User: The target is a DUF2493 domain-containing protein from candidate division WWE3 bacterium RIFOXYD1_FULL_39_9, possibly just one domain of it: MAKIKIGIVGSRRRDEYRDYKKIKDAFDDIYEEDDWIVSGGCPEGGDRFAEDIAKNRGIPILIFYPNWNKYRKGAGFVRNTFIAEESDVLIACVAKDRKGGTEDTIKKFLRRGKKRGIQENKLYLV

My starting design is an 88-residue minibinder: SLKDDGENLVSNLKSGKVQDVDFDYEIKILAESYEKKLKENSSEEDKKAIEKLKPIVEAAKKFREETGSFDPQKLLSYPAFQEALKKV

Predicted starting complex, target first:
């Protein structure tokens, strides 16, 4: 079977035990051998849990850090575009108010799926 | 609730139903959440529940430091972890 890239993003406000469990449970339902993780490099929330899952299980990970030197104010949005483009599946641990940078990544991921006309754009909201 | 999450973890550990390859990380994250809750003026019941789980967290940390292992069955057999489980 072809390997896939599983994007894991989330609000910095979702950084507790229950948030981890929701992300992990979704990941475990999706993950198969040879899959990769994609992450945004934030030290909190879903990005933190993504890196830790990868480390604990020996799973390859692609980390897209913001490039503040090149893009200045737009670095986070450019980074989110890379995550959205590289991810075949997106697990998004969203804040209750549905605000913040995670929403930008979700929007870009869904827009990419519409443009490609595929039903395999799999968004998992946790 | 955090108390419910801790009780579920303990129940699984006592029954030997620990098949998650990163369950010692799960214990670490649960401990972080408890420490955060203590700073939020928790009730005496919550404080008691948190204090009971501390030995479990410390035993799991000691196990990993001494052995470098993430093997659940070896952790369940570790003497300090067994003593911690008796307290809950």
């Amino acid at each position: 079977m072809a390997k896939i890239k599983i994007g894991i993003v989330g609000s910095r406000r979702r950084d507790e035990y229950r948030d981890y469990k929701k992300i992990k449970d979704a990941f475990d339902d999706i993950y198969e051998e040879d899959d990769w993780i994609v992450s945004g490099g934030c030290p909190e929330g879903g990005d933190r849990f993504a890196e830790d899952i990868a480390k604990n299980r020996g799973i390859p990970i692609l980390i897209f850090y913001p490039n503040w030197n090149k893009y200045r104010k737009g670095a986070g949005f450019v980074r989110n575009t890379f995550i959205a483009e590289e991810s075949d599946v997106l697990i998004a641990c969203v804040a209750k108010d549905r605000k913040g940078g995670t929403e930008d990544t979700i929007k870009k991921f869904l827009r990419r799926g519409k443009k490609r006309g595929i039903q395999e754009n799999k968004l998992y909201l946790v | 609730s955090l108390k419910d999450d801790g009780e579920n973890l303990v129940s699984n550990l006592k029954s030997g139903k620990v098949q998650d390859v990163d369950f010692d990380y799960e214990i670490k994250i649960l401990a972080e959440s408890y420490e955060k809750k203590l700073k939020e003026n928790s009730s005496e019941e919550d404080k008691k529940a948190i204090e009971k789980l501390k030995p479990i967290v410390e035993a799991a940390k000691k196990f990993r430091e001494e052995t470098g292992s993430f093997d659940p069955q070896k952790l369940l057999s570790y003497p300090a972890f067994q003593e911690a489980l008796k307290k809950v």

How does it sit?

Expert: All structures and outcomes here are computed, not measured. The binder lays its second helix across a largely helical, highly charged patch. Binder Glu26, Ile29, Leu30 and Ser33 surround target Tyr17, as does Asp5 from the first helix, while binder Tyr25 rests against target Tyr20, Asp52 and Asn56. Salt bridges join binder Asp5, Asp20, Asp22, Glu26, Glu32 and Lys36 to target Arg18, Lys24, Arg57, Lys21, Arg48 and Glu16, respectively. This design is the first incumbent, the best so far, on which each variant is built.

User: With binder changes Asp5→Phe and Gln19→Asp, is predicted affinity lower than the incumbent's?

Expert: Yes, it is predicted to be lower, and no reliable pose emerges. Phenylalanine cannot replace Asp5's salt bridge to target Arg18. Gln19, in a loop, has no steady contact to lose, though its new charge could also matter.

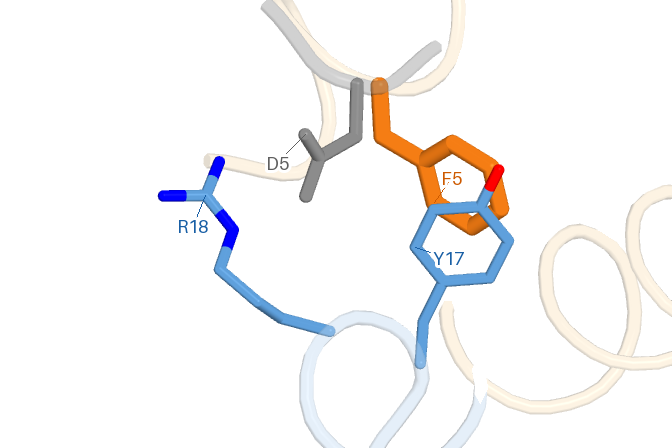
Asp5→Phe near target Tyr17 and Arg18, with the old side chain gray, the new one orange and target residues blue. Dashes in these pictures mark polar contacts in a single prediction; the discussion ignores those that don't recur across predictions.

User: Do Asp5→Thr and Glu32→Phe give better predicted affinity?

Expert: No, predicted affinity is far poorer, with no dependable pose. The binder gives up the acids that pair with target Arg18 and Arg48, which probably leaves both arginines without partners.

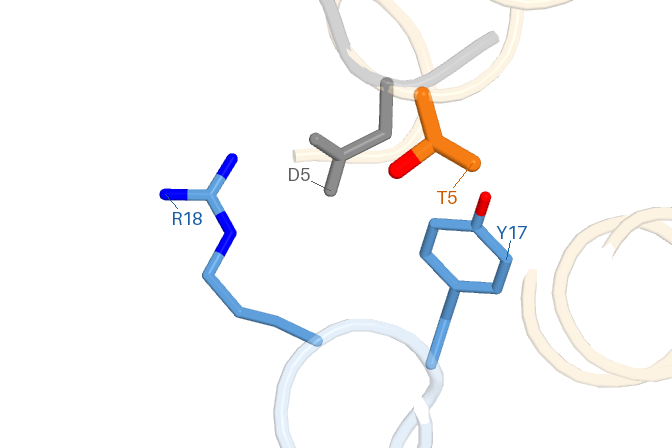
Asp5→Thr beside target Tyr17 and Arg18.

User: My colleague expects Glu26→Gln with Lys36→Met to bind more poorly. Do the predictions agree?

Expert: Yes, predicted binding is far weaker and the placement uncertain. Both replacements are similar in size to the originals but neutral, so the salt bridges to target Lys21 and Glu16 cannot form. Either loss could be responsible.

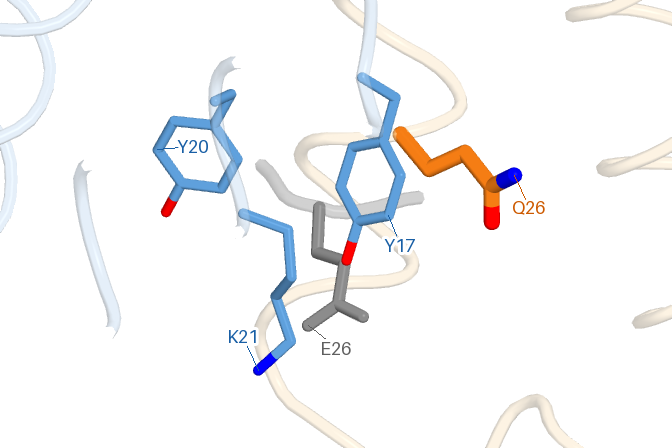
Glu26→Gln among target Tyr17, Tyr20 and Lys21.

User: Is modelled binding preserved, improved or reduced after Val21→Trp and Glu26→Trp?

Expert: Modelled binding is greatly reduced, without a trustworthy pose. Binder Val21, on the second helix, lies against target Arg57, and Glu26 hydrogen-bonds to Tyr17 while pairing with Lys21. Two large rings may crowd these sites, and Glu26's charge goes too.

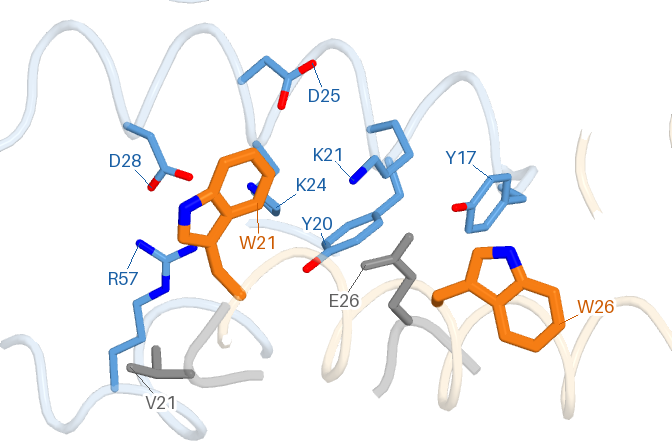
Val21→Trp and Glu26→Trp with target Tyr17, Lys21 and Arg57.

User: Would swapping the incumbent for Tyr25→His with Leu30→Ser improve predicted binding?

Expert: No, it is a large predicted setback, and the binder finds no clear position. Histidine is shorter than Tyr25 and may not reach target Asp52, while serine offers target Tyr17 much less nonpolar surface than Leu30.

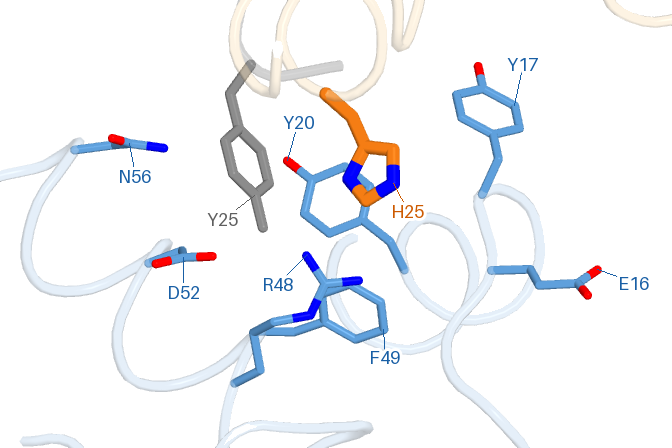
Tyr25→His near target Tyr20, Asp52 and Asn56.

User: Does the variant with Tyr25→Phe and Lys36→Ile retain less predicted affinity?

Expert: Yes, far less is predicted, again without a reliable pose. Phenylalanine keeps the ring but lacks the hydroxyl for bonding to target Asp52. That suggests the hydroxyl matters, although Lys36's bridge to target Glu16 is removed as well.

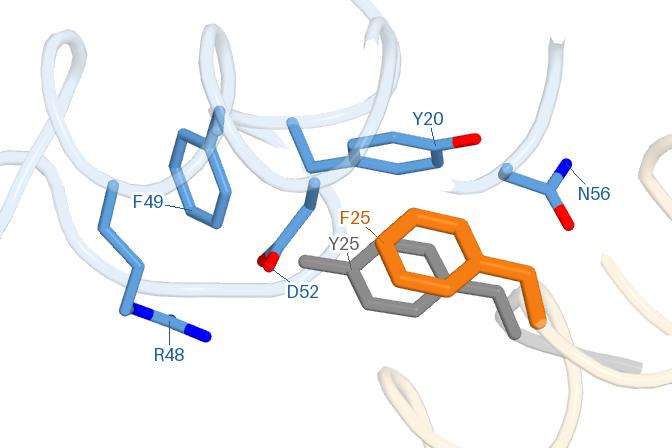
Tyr25→Phe near target Tyr20, Asp52 and Asn56.

User: Do Asp5→Ala and Ser33→Tyr raise computed affinity?

Expert: No, computed affinity falls sharply, and the pose is unresolved. Alanine cannot pair with target Arg18, and a rigid tyrosine ring may fit badly where binder Ser33 hydrogen-bonds to the backbone of target Tyr17.

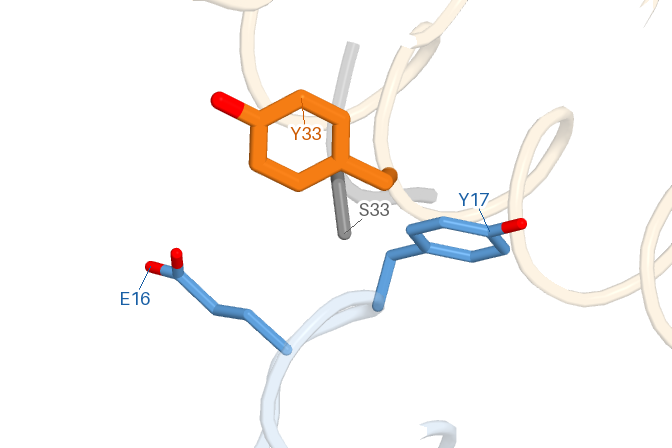
Asp5→Ala's partner change, Ser33→Tyr, beside target Glu16 and Tyr17.

User: My colleague thinks Asn8→Gln with Asp20→Asn binds more poorly. Is that the prediction?

Expert: No, it is predicted to bind more strongly and becomes the incumbent. On the first helix, Asn8 has no steady contact, whereas the longer Gln8 lies against target Tyr17 and Arg18. Binder Leu9 now touches Tyr17 too, and Asn12 hydrogen-bonds to it, although Asp5 comes near the like-charged target Glu16.

Asn20 makes no steady contact, giving up Asp20's bridge to target Lys24 but also its closeness to the acidic target Asp28. Better coverage of Tyr17 and relief of repulsion are both plausible reasons.

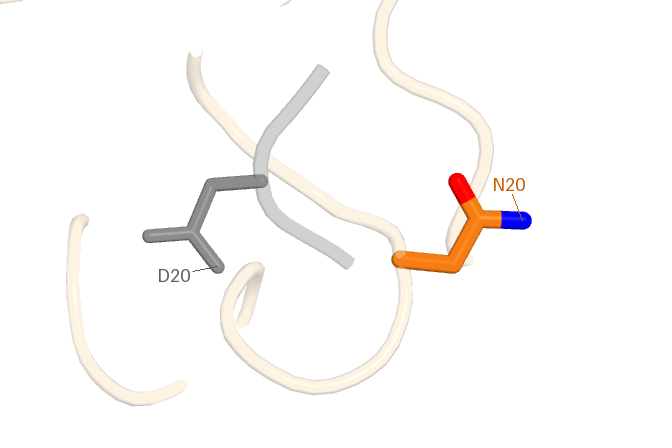
Asp20→Asn, with no target residue close enough to be drawn.

User: Do Asn12→Ser and Leu30→Tyr preserve, improve or reduce modelled binding?

Expert: They reduce modelled binding. Tyr30 presses against target Tyr17, which Leu30 now only grazes, but Ser12 hydrogen-bonds to target Lys21 in place of Asn12's bond to Tyr17. Binder Lys17 also loses its links to target Lys21 and Asp25, and Val21 shifts from target Arg57 to Asn56. The gains, including a bond from binder Gln19 to target Arg57, apparently do not compensate.

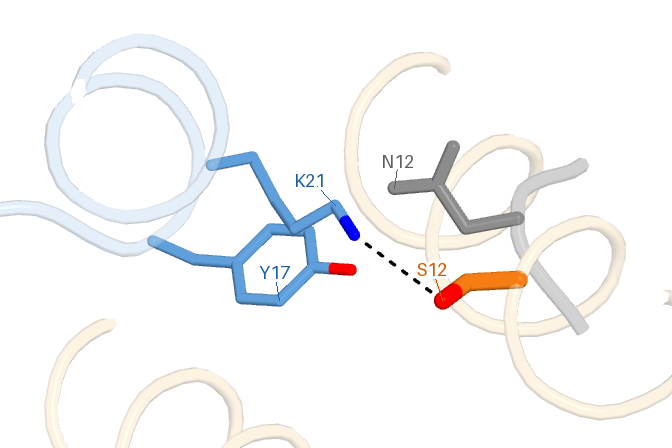
Asn12→Ser beside target Tyr17 and Lys21.

User: Would swapping in Asp5→Glu with Tyr25→Lys be a predicted improvement?

Expert: No, it is a major predicted setback with no settled pose. Glutamate keeps the charge facing target Arg18 but alters its reach. Lysine could in principle pair with target Asp52, yet lacks the ring that Tyr25 sets against target Tyr20. Either change may spoil the fit.

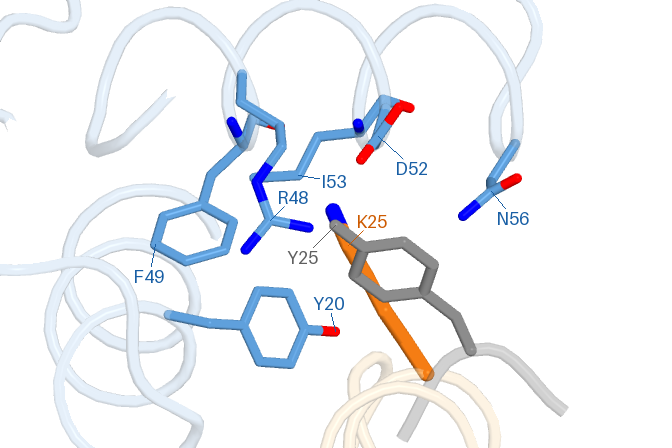
Tyr25→Lys near target Tyr20, Asp52 and Asn56.

User: With Asp22→Asn and Ile29→Val, is less affinity predicted than for the incumbent?

Expert: Yes, much less is predicted, and the placement is unreliable. In the incumbent, Asp22 on the second helix bridges to target Lys24 and Arg57, which neutral asparagine cannot do. Valine also trims a carbon from Ile29, which lies against target Tyr17.

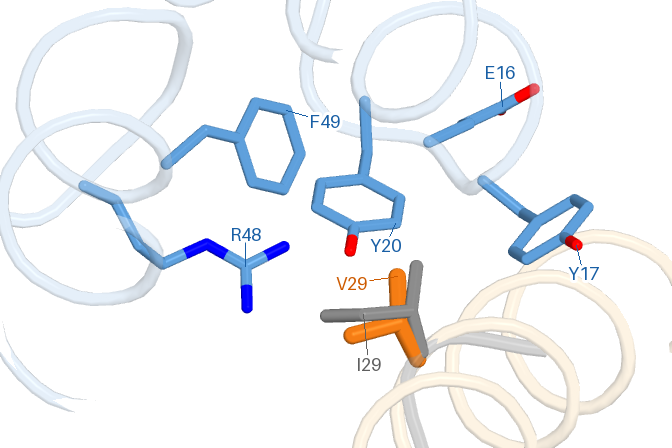
Ile29→Val near target Glu16, Tyr17 and Tyr20.

User: Do Ser33→Gln and Ala80→Gly give better predicted affinity?

Expert: Yes, predicted affinity is far better, and this becomes the incumbent. Before the change, Ser33 hydrogen-bonds to target Glu16. Gln33 instead lies along Glu16 and bonds to the backbone of target Tyr17, so a long, flexible polar side chain seems to suit this spot. Binder Lys17 loses its bridge to target Asp25.

Position 80, on the fifth helix, has no steady contact either way. Gln33 is therefore the likelier cause, but it is not tested alone.

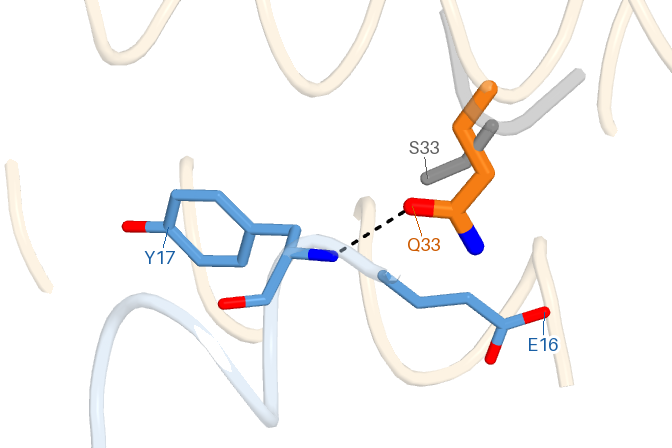
Ser33→Gln beside target Glu16 and Tyr17.

User: My colleague expects weaker binding from Val21→Ile with Asp22→Asn. Do the predictions bear that out?

Expert: Yes, predicted binding is far weaker. Ile21 leaves target Arg57 and only brushes Lys24, while Asn22 gives up the Lys24 salt bridge and merely skims Asn56. Binder Asn12, Lys17 and Glu26 lose hydrogen bonds to target Tyr17, Lys21 and Tyr20, respectively, and binder Lys28 nears the like-charged target Arg48. Leu30 gains contact with Tyr17, but these small changes seem to unsettle much of the interface.

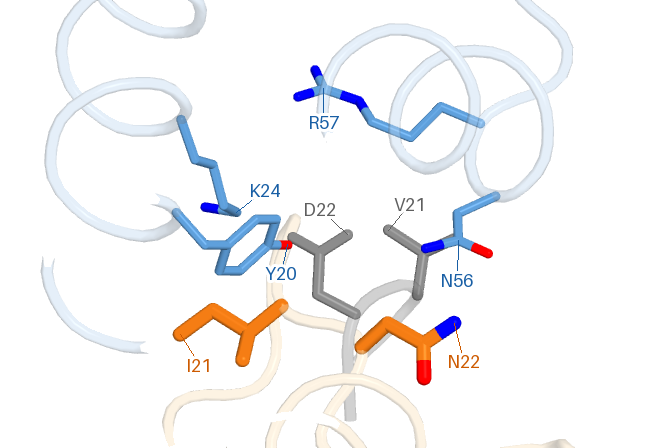
Val21→Ile and Asp22→Asn with target Lys24, Asn56 and Arg57.

User: Is modelled binding preserved, improved or reduced by Glu26→Asn and Gly80→Glu?

Expert: Modelled binding is heavily reduced, with no credible pose. Glu26 hydrogen-bonds to target Tyr17 and Tyr20 and pairs with Lys21, and a shorter, neutral asparagine is unlikely to do all that. Position 80 has no target contact to lose, though an indirect effect is possible.

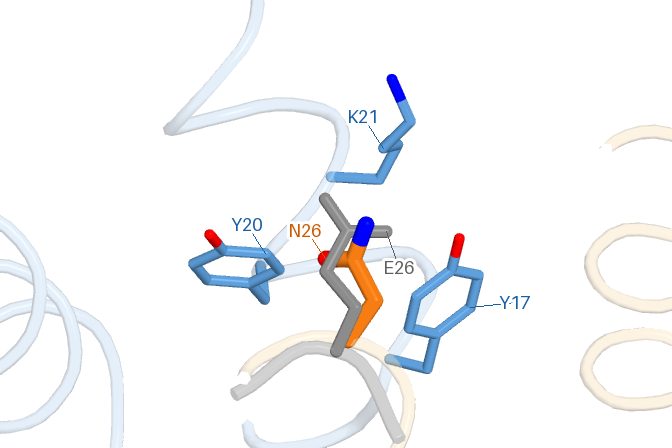
Glu26→Asn among target Tyr17, Tyr20 and Lys21.

User: Would replacing the incumbent with Asp22→Asn plus Ser42→Pro improve predicted binding?

Expert: No, it is a large predicted step back. Asn22 trades the bridge to target Lys24 for a hydrogen bond to Asp52 and contact with Asn56. Binder Asn20 picks up target Lys24 and Arg57, but Val21 loses Arg57, Glu26 loses its bond to target Tyr20, and binder Lys28 again approaches target Arg48. Loop position 42 makes no steady contact before or after, so the missing charge is the likelier cause.

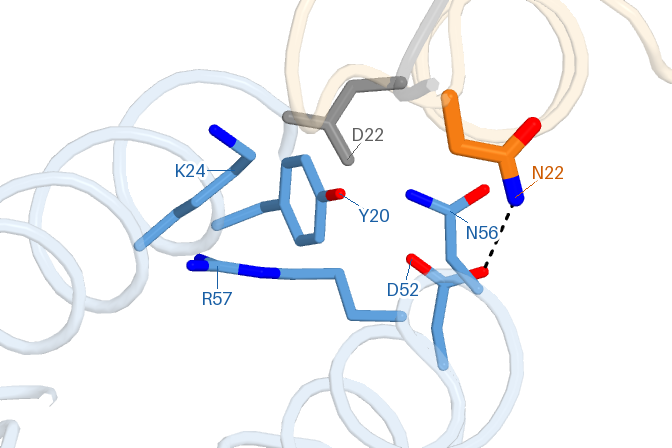
Asp22→Asn near target Lys24, Asp52, Asn56 and Arg57.

User: Does the Asp5→Trp and Leu9→Val variant retain less computed affinity?

Expert: Yes, computed affinity is far lower, and no clear pose forms. Tryptophan removes the acid near target Glu16, but also the bridge to Arg18, and valine may be too short to reach target Tyr17 as Leu9 does.

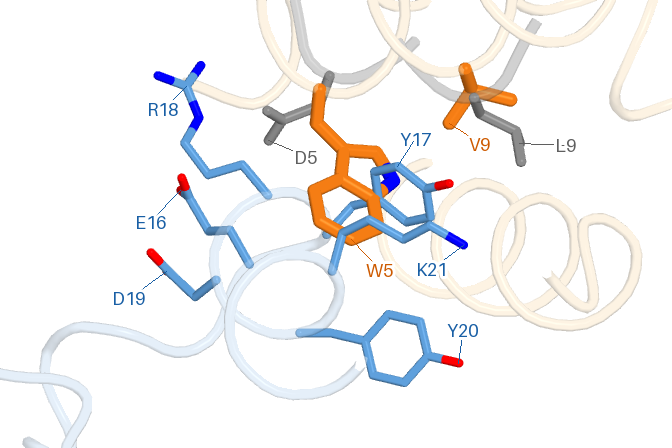
Asp5→Trp and Leu9→Val with target Glu16, Tyr17 and Arg18.

User: Do Asp22→Asn and Ala31→Leu give better predicted affinity?

Expert: No, predicted affinity is far poorer and the pose uncertain. Ala31, on the second helix, has no steady target contact, while Asn22 again forfeits the bridge to target Lys24. Asp22→Asn fares badly with every partner change tried, which points to that charge as important.

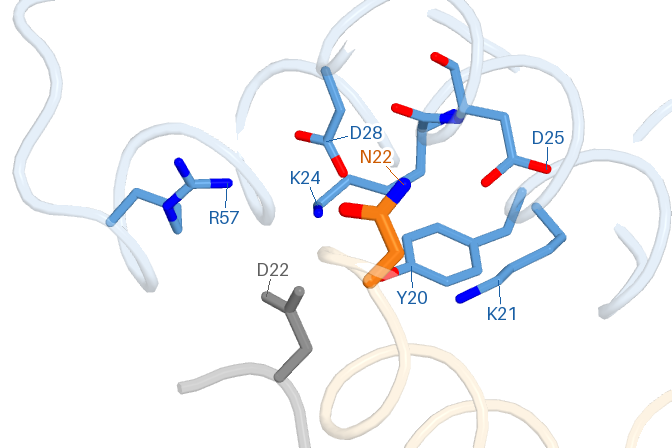
Asp22→Asn near target Tyr20, Lys24 and Arg57.

User: Which design comes out best?

Expert: The one carrying Asn8→Gln, Asp20→Asn, Ser33→Gln and Ala80→Gly has a confidently modelled interface and is predicted to bind far better than the start: SLKDDGEQLVSNLKSGKVQNVDFDYEIKILAEQYEKKLKENSSEEDKKAIEKLKPIVEAAKKFREETGSFDPQKLLSYPGFQEALKKV

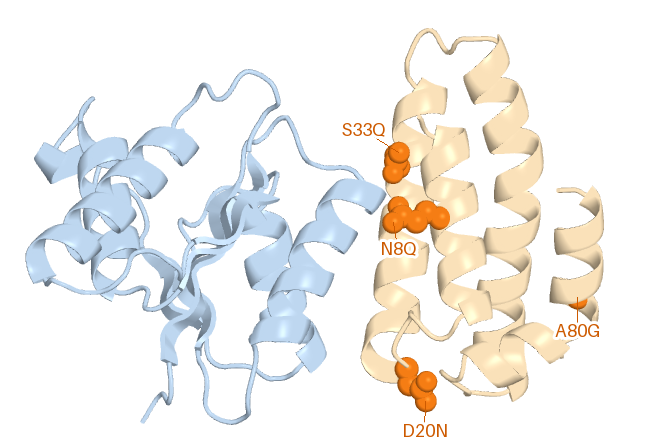
The final complex, with the target pale blue, the binder pale orange and side chains that differ from the start as orange spheres.

User: What does this target want from a binder?

Expert: The predictions favor surrounding target Tyr17, with binder Gln8, Leu9 and Ile29 lying against it, Asn12 and Glu26 hydrogen-bonding to it, and a flexible Gln33 reaching its backbone. They favor tyrosine at binder position 25, with its ring on target Tyr20 and its hydroxyl at Asp52, and a compact Val21 against target Arg57.

They also favor acids facing the target's basic residues: binder Asp5 for Arg18, Asp22 for Lys24, Glu26 for Lys21 and Glu32 for Arg48. Binder position 20, where an acid sits near target Asp28, can be neutral.

They disfavor neutralizing those four acids, putting bulky rings at binder positions 5, 21, 26, 32 or 33, and shortening Leu9, Asn12 or Ile29. Because every variant combines two changes, these preferences are inferences, best supported where a pattern recurs, as at Asp5, Asp22, Tyr25 and Glu26.